# Side-chain swaps in a nanobody designed against RsbW

Target, the serine/threonine-protein kinase RsbW from Nocardioides scoriae: MTSTSVVTPEGPTVSNRPDVELRLPAESAYVAVLRMTTAGLAARLDFTLDDIEDLRMAVGEACALVLEHASARGDLRASFDLSDGSIRVSISADSEPGSEPDSDSFGWQVLTALTSDVRTHREGALLWVSFTVRSSITA

Starting nanobody: EVQLVESGGGLVQTGGSLRLSCTASGSISRFYIMGWYRQVPGTQYELVAGIKGSGTPFYEDSVKGRFTISRDNAKNTLYLQMNSLKPEDTGMYYCAGIDGETNDKSWGQGTQVTVSS

This is the structural model for those sequences.
């Protein structure tokens, strides 16, 4: 008996889904969990220790940016998309209406210097920051 | 808590050079990144140059080739050598660091750099 002999086509409604997704309380105490998870995911990529440190710091700065105006009792969310030699990270939190990440801050400047394709936007109540880190080995 | 104090700012003519120093009250090896930031009058703060704990530097495009950042962990000092200065480089220059374990940020008081035409 073959448990995989039947294949059902998937419908077109499923689009991009992150490789890993976390949902945590929107509190700075949980940022360490995201940084540890990020380091663990980087081990699946050909990243140097310096690349991993840059990634950890970028996650910390992105978290700080979205948490600045986070709603009480909201969520901190992270999505990770792994590719050969790179990772795209998206960090979001439920935010107060009308708030924006401080894109002129010290943390923003560091984030843009150490990563690539940094973006922010608002989707309903979610405010998010995303960025890409590429391995210095496979470049 | 590590305190940062900048020095070496001043008035210089276009094309001149200055060397900024940032001395820390404790070990700078704790910082994953240190950097120099400036506020040019009428603008926001901008990163000028940074250096990772590994020693790898990075620069804003407008200063690349003219400025050199370095750090001396034994002396707990960060440096910025600024050559071929332009009036656009005029501003208050701040030393900063980010603790790699806590993400806490440290800032100095700033040192003024003025480049005359």
């Amino acid at each position: 008996m073959t448990s995989t002999s039947v294949v059902t086509p998937e419908g077109p409604t499923v689009s991009n889904r992150p490789d890993v997704e976390l949902r945590l309380p929107a509190e700075s105490a949980y940022v360490a969990v995201l940084r540890m998870t990020t380091a663990g995911l980087a081990a699946r990529l050909d990243f140097t220790l310096d690349d991993i440190e840059d990634l950890r710091m970028a996650v910390g700065e992105a978290c700080a940016l979205v948490l600045e105006h986070a709603s009480a009792r909201g969520d901190l969310r992270a999505s990770f998309d792994l590719s050969d030699g790179s990772i795209r990270v998206s960090i979001s939190a439920d935010s107060e209406p009308g708030s924006e990440p401080d894109s002129d801050s010290f943390g923003w400047q560091v984030l843009t210097a150490l990563t690539s394709d940094v973006r922010t936007h608002r989707e309903g109540a979610l405010l998010w920051v995303s960025f890409t880190v590429r391995s210095s080995i496979t470049a | 808590e590590v305190q940062l104090v900048e020095s070496g700012g001043g008035l210089v003519q276009t094309g001149g050079s200055l060397r900024l120093s940032c001395t820390a009250s404790g070990s700078i090896s704790r910082f994953y990144i240190m950097g120099w930031y400036r506020q040019v009058p009428g603008t926001q703060y901008e990163l000028v140059a940074g250096i990772k704990g590994s020693g790898t530097p990075f620069y804003e495009d407008s200063v690349k080739g003219r400025f050199t950042i370095s750090r001396d962990n034994a002396k707990n000092t960060l440096y910025l050598q600024m050559n071929s200065l332009k009036p656009e480089d005029t501003g208050m220059y701040y030393c900063a660091g980010i603790d790699g374990e806590t993400n806490d940020k440290s800032w100095g008081q700033g040192t003024q750099v003025t480049v005359s035409s």

The site on RsbW is largely helical. A charged region, comprising Arg35, Asp50, Glu53, Asp54, Arg56 and Glu61, surrounds Met57 and Gly60. A more hydrophobic region includes Phe106, Val110, Ala113 and Leu114.

Numbering is sequential along each chain, with no antibody scheme applied. All swaps are in the binder, whose variable loops are CDR1, CDR2 and CDR3. Each trial modifies the parent sequence, the best design up to that point. All structures, and every verdict on whether binding rises, falls or holds, are computed rather than measured.

## Trial 1: Y32L and F58L

In CDR1, Tyr32 rests against target Glu53 and Met57, while Phe58 in CDR2 covers target Ala113. Swapping both for leucine has a negative predicted effect. Leu32 retains only Met57, Leu58 merely grazes the target, and hydrogen bonds from CDR3 to target Arg56 and Glu61 disappear. Leucine may be too small to replace one or both rings.

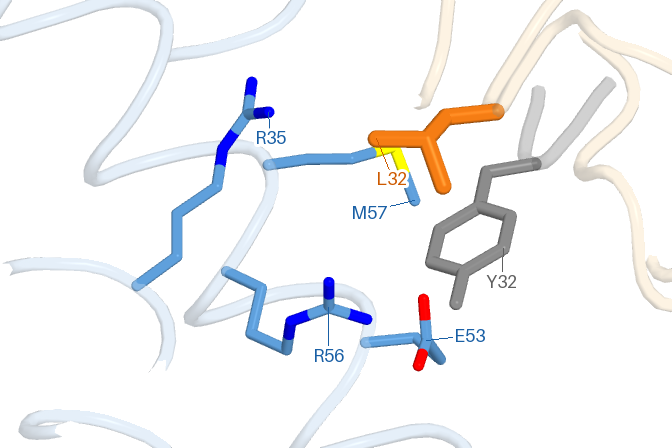
Y32L near target Glu53 and Met57, with the old side chain gray, the new one orange and target residues blue. Throughout, dashed lines are the polar contacts of just the one model drawn; the discussion ignores those that don't recur across predictions.

## Trial 2: A96H and N103R

Both swaps fall in CDR3, where Ala96 touches target Phe106 and Asn103 hydrogen-bonds to target Arg35 and Glu61. The predicted effect is strongly negative. Neither new residue can be placed reliably, so contacts offer no explanation, although crowding by the larger side chains is plausible.

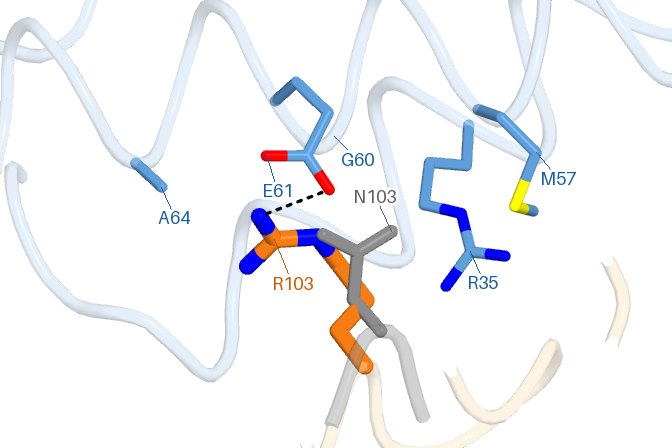
N103R beside target Arg35, Gly60 and Glu61.

## Trial 3: S54N and E101A

Binder Ser54 in CDR2 only brushes target Asp50, and Glu101 in CDR3 bonds to target Arg35 through its backbone. Here the predicted effect is positive, and both swaps enter the parent sequence. Asn54 hydrogen-bonds to Asp50 and Ala101 keeps the backbone bond, although binder Gly100 loses its bond to target Arg56. Asparagine's longer reach may help, but neither swap is tested alone.

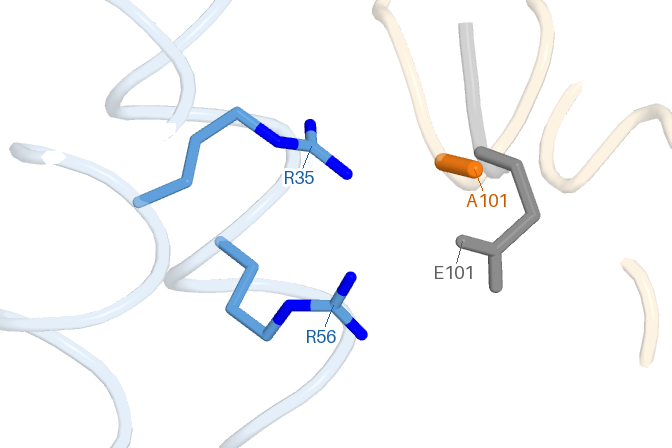
E101A with target Arg35 and Arg56.

## Trial 4: R30I and G53L

Neither Arg30 in CDR1 nor Gly53 in CDR2 has a lasting contact with the target. The pair has a positive predicted effect and is carried forward. Ile30 and Leu53 make no persistent contact either, so the interface does not explain the gain.

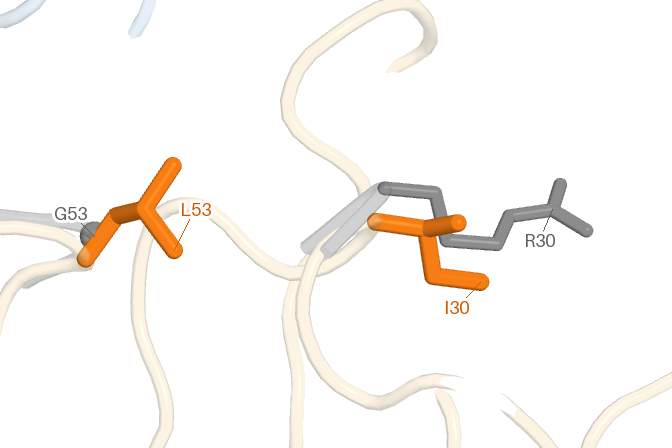
R30I and G53L, with no target residue near enough to draw.

## Trial 5: F58I and N103Y

Binder Phe58 lies on target Ala113, and Asn103 now hydrogen-bonds to target Arg35, Glu61 and the Met57 backbone. Replacing them has a strongly negative predicted effect. Ile58 scarcely reaches the target. Tyr103 packs broadly and bonds to the backbone of target Arg56, but makes none of asparagine's three bonds. Bulk probably cannot replace that network, and the missing ring at 58 may add to the cost.

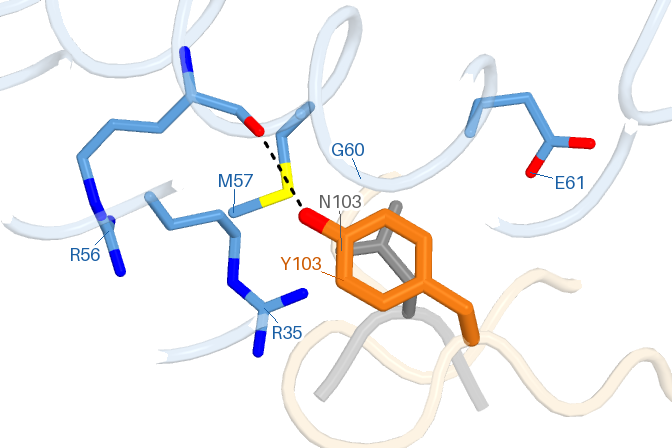
N103Y among target Arg35, Arg56, Met57 and Glu61.

## Trial 6: Y32F and G100D

In the parent sequence, Tyr32 packs against target Glu53, Asp54 and Met57 and hydrogen-bonds to Asp54. The Gly100 backbone bonds to target Arg35. The predicted effect of the swaps is negative. Phe32 preserves the packing but lacks the bonding hydroxyl, while Asp100 keeps the backbone bond but brings a like charge near target Glu53. Either could account for the decline.

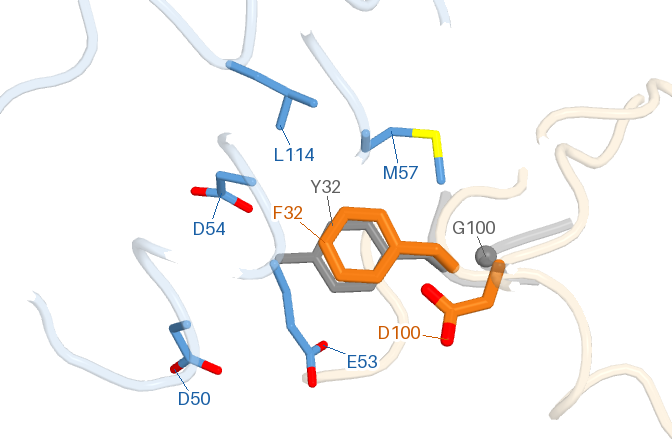
Y32F and G100D with target Glu53, Asp54 and Met57.

## Trial 7: T56I and A101E

Binder Thr56 in CDR2 has no stable target partner, and Ala101 holds target Arg35 through its backbone. The predicted effect is neutral, leaving the parent sequence unchanged. Ile56 also finds no partner. Glu101 keeps the backbone bond and adds a salt bridge to target Arg56, which may only repay the cost of shedding water from the charges.

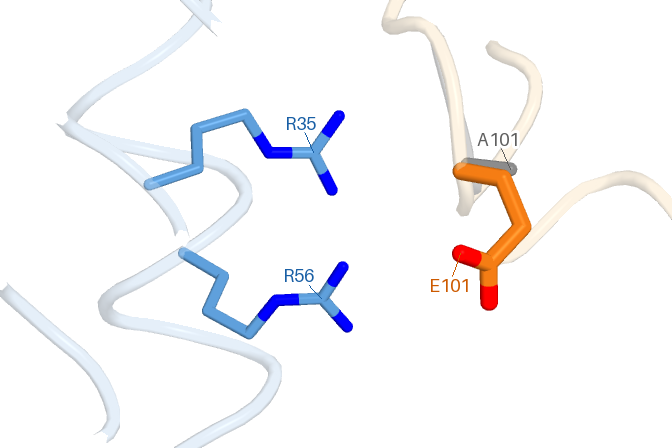
A101E with target Arg35 and Arg56.

## Trial 8: N54T and N103R

Two binder asparagines are swapped: Asn54, bonded to target Asp50, and Asn103, bonded to target Arg35, Met57 and Glu61. A strongly negative predicted effect follows. Thr54 makes only glancing contact with Asp50. Arg103 forms a salt bridge with Glu61 but approaches the positively charged Arg35. A small neutral amide probably suits this position between opposite charges better.

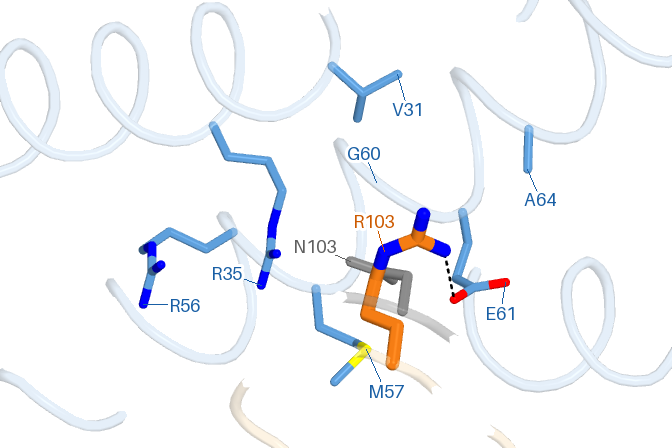
N103R with target Arg35, Met57, Gly60 and Glu61.

## Trial 9: G97S and I98L

Within CDR3, Gly97 makes no regular contact, whereas Ile98 sits against target Met57, Phe106 and Val110. For this pair the predicted effect is negative. Ser97 just skims Phe106, Leu98 loses Val110, and framework Leu47 comes away from Phe106. The altered branching at 98, or the loss of glycine's flexibility, may disturb the hydrophobic fit.

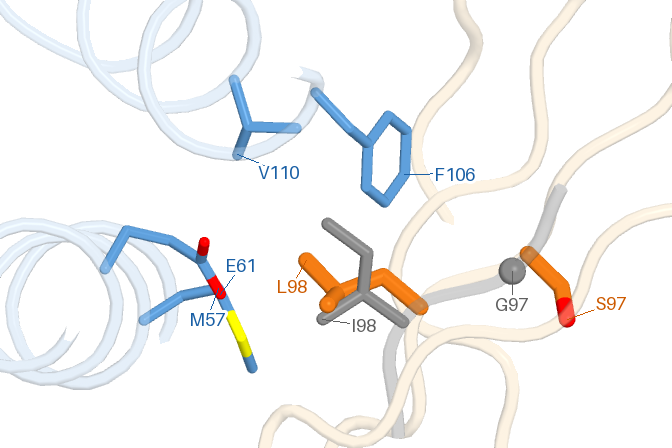
G97S and I98L near target Met57, Phe106 and Val110.

## Trial 10: I33V and N54D

Ile33 in CDR1 contacts target Val110 and Leu114, and binder Asn54 bonds to target Asp50. Together the swaps give a negative predicted effect. Val33 trades Leu114 for target Phe106, the new aspartate has no steady partner, and framework Gln44 leaves target Asp104. Repulsion between the introduced carboxylate and Asp50 is a plausible contributor.

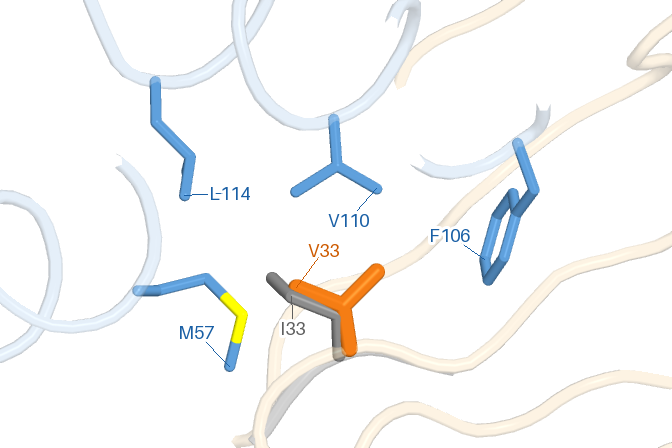
I33V with target Phe106, Val110 and Leu114.

## Trial 11: Y32V and G100S

Binder Tyr32 supplies ring packing and a hydrogen bond to target Asp54, while Gly100 supplies a backbone bond to target Arg35. The predicted effect is negative, and large. Ser100 retains its bond, but Val32 loses Asp54 altogether, touching only target Glu53 and Met57. Removal of the tyrosine is therefore the likelier cause.

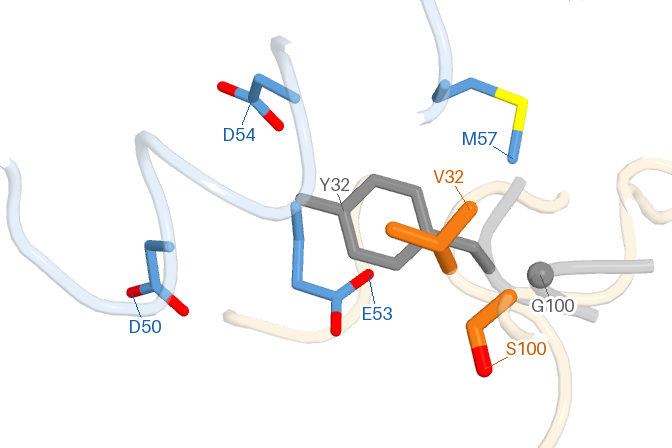
Y32V and G100S with target Glu53, Asp54 and Met57.

## Trial 12: I33V and G100R

This trial shortens binder Ile33, which touches target Val110 and Leu114, and adds a long side chain at Gly100, the backbone partner of target Arg35. With a neutral predicted effect, neither swap is kept. Val33 loses Leu114, while Arg100 keeps the backbone bond and gains a salt bridge to target Glu53. The changes may cancel, or both may be minor.

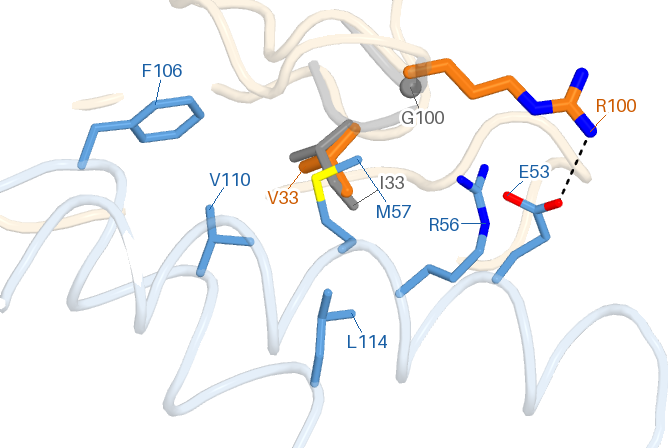
I33V and G100R with target Glu53, Val110 and Leu114.

## Trial 13: K52R and D99N

Lys52 in CDR2 forms a salt bridge with target Asp54, and Asp99 in CDR3 lightly touches target Met57. Predicted binding is essentially unchanged, and the parent sequence stands. Arg52 maintains the bridge, Asn99 remains marginal, and framework Tyr45 gains a backbone bond to target Gln109. Either positive side chain appears to serve at 52.

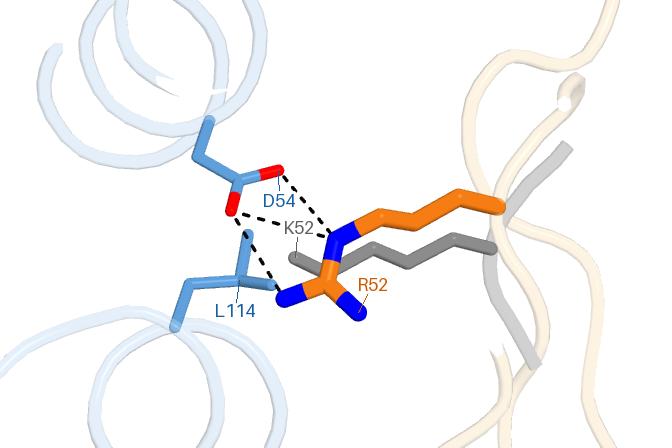
K52R beside target Asp54 and Leu114.

## Trial 14: Y32F and F58Y

One hydroxyl is removed from binder Tyr32, which bonds to target Asp54, and another is added to Phe58, which covers target Ala113. The predicted effect proves strongly negative. Both rings still pack, and Phe32 even reaches target Leu114, but the Asp54 bond is gone. The drop exceeds that of trial 6, suggesting that a hydroxyl at 58 may also be costly.

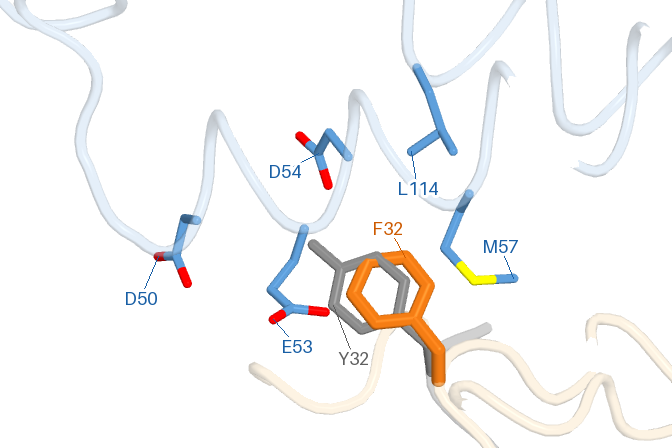
Y32F with target Glu53, Asp54, Met57 and Leu114.

## Trial 15: Y32W and N103Y

Larger side chains replace binder Tyr32, bonded to target Asp54, and Asn103, which links target Arg35, Met57 and Glu61. The result is a strongly negative predicted effect. Trp32 still bonds to Asp54, but Tyr103 exchanges three bonds for one to target Arg56. Binder Ile33, Leu47 and Ala101 each lose a contact, suggesting that the added bulk unsettles the wider interface.

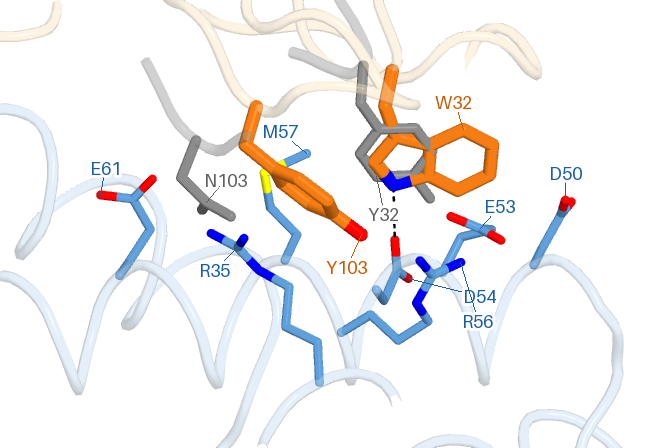
Y32W and N103Y with target Arg35, Asp54, Arg56 and Met57.

## Trial 16: N54Y and F58W

In CDR2, Asn54 bonds to target Asp50 and Phe58 leans on target Ala113. The predicted effect is neutral, and the swaps are not retained. Tyr54 loses hold of the target, while Trp58 stays on Ala113. Binder Ile33 gains contact with target Met57, and Tyr45 with target Gln109. The Asp50 bond seems dispensable here, perhaps because these contacts compensate.

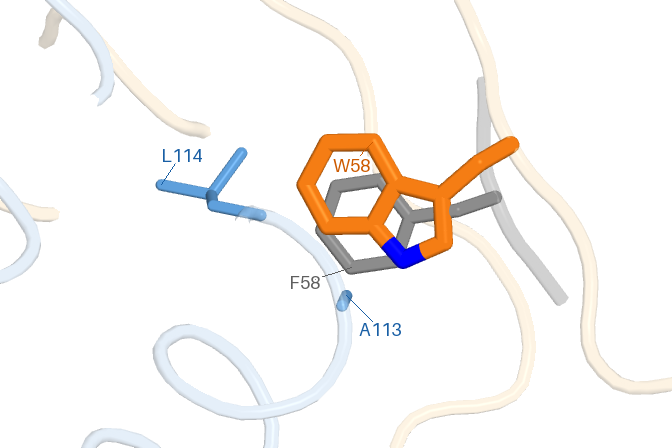
F58W beside target Ala113 and Leu114.

## Trial 17: G100I and K105H

In CDR3, the Gly100 backbone bonds to target Arg35 and Lys105 forms a salt bridge with target Glu61. The predicted effect is positive, so both swaps join the parent sequence. Ile100 preserves the backbone bond. His105 hydrogen-bonds to Glu61 and packs against both it and target Phe106. Target Val110 gains binder Leu47 as a partner and loses Ile33. A polar ring may suit this border between charged and hydrophobic regions, although Ile100 could share the credit.

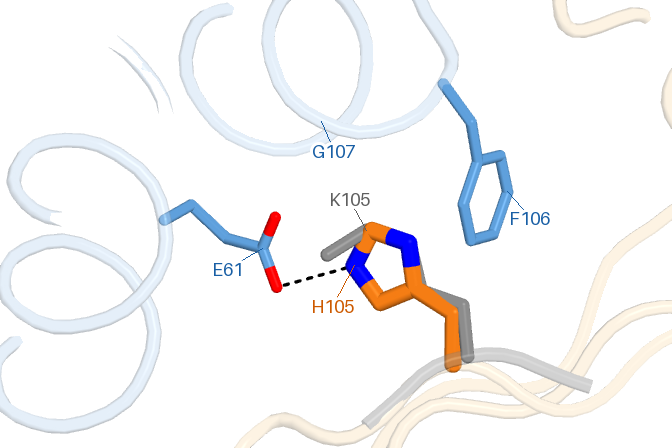
K105H with target Glu61, Phe106 and Gly107.

## Trial 18: N103Q and H105Y

Binder Asn103 and His105 both bond to target Glu61, and their other partners include target Arg35 and Phe106, respectively. Enlarging both has a negative predicted effect. Gln103 and Tyr105 reproduce the local contacts, but framework Tyr37 loses its bonds to the backbone of target Asp104 and Phe106 and its contact with target Ser105. The longer side chains may shift the binder away from that stretch.

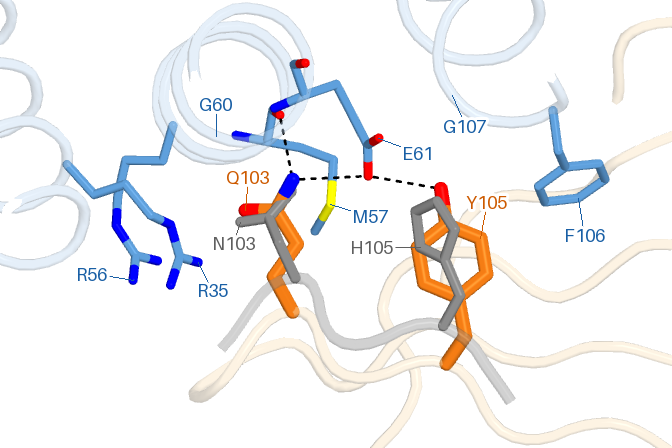
N103Q and H105Y with target Arg35, Met57, Glu61 and Phe106.

## Final design and preferences of the site

The best design comes from trial 17 and carries R30I, G53L, S54N, G100I, E101A and K105H. Relative to the start, the predicted effect is strongly positive, and the interface is modelled with confidence.

Final nanobody: EVQLVESGGGLVQTGGSLRLSCTASGSISIFYIMGWYRQVPGTQYELVAGIKLNGTPFYEDSVKGRFTISRDNAKNTLYLQMNSLKPEDTGMYYCAGIDIATNDHSWGQGTQVTVSS

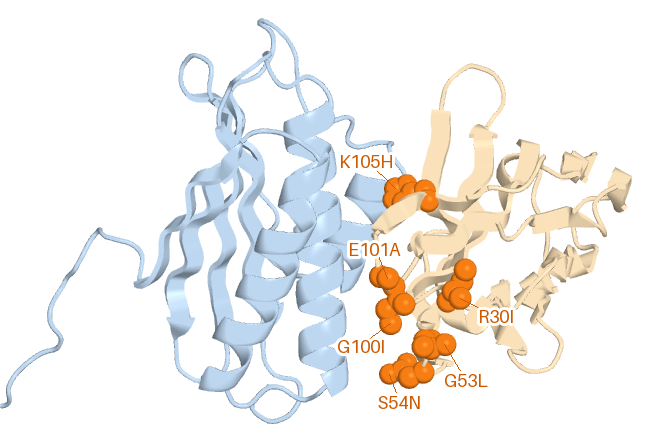
The final complex, with the target pale blue, the binder pale orange and side chains that differ from the start as orange spheres.

In the charged region, the predictions favor hydrogen-bonding side chains of the proper size: binder Tyr32 at target Asp54, and Asn103 among target Arg35, Met57 and Glu61. Every trial replacing either fares worse, though always alongside a second swap. They also favor histidine at binder position 105, and accept lysine or arginine at 52. Positions 100 and 101 hold target Arg35 through the backbone and tolerate varied side chains.

In the hydrophobic region, the favored design surrounds target Phe106 with binder Tyr37, Leu47, Ala96, Ile98, His105 and Trp107. Phenylalanine or tryptophan at 58 covers target Ala113.

The predictions argue against extra bulk at binder position 103, aliphatic residues or tyrosine at 58, and acids at 54 or 100, near the target's own carboxylates. A new salt bridge does not by itself ensure better predicted binding.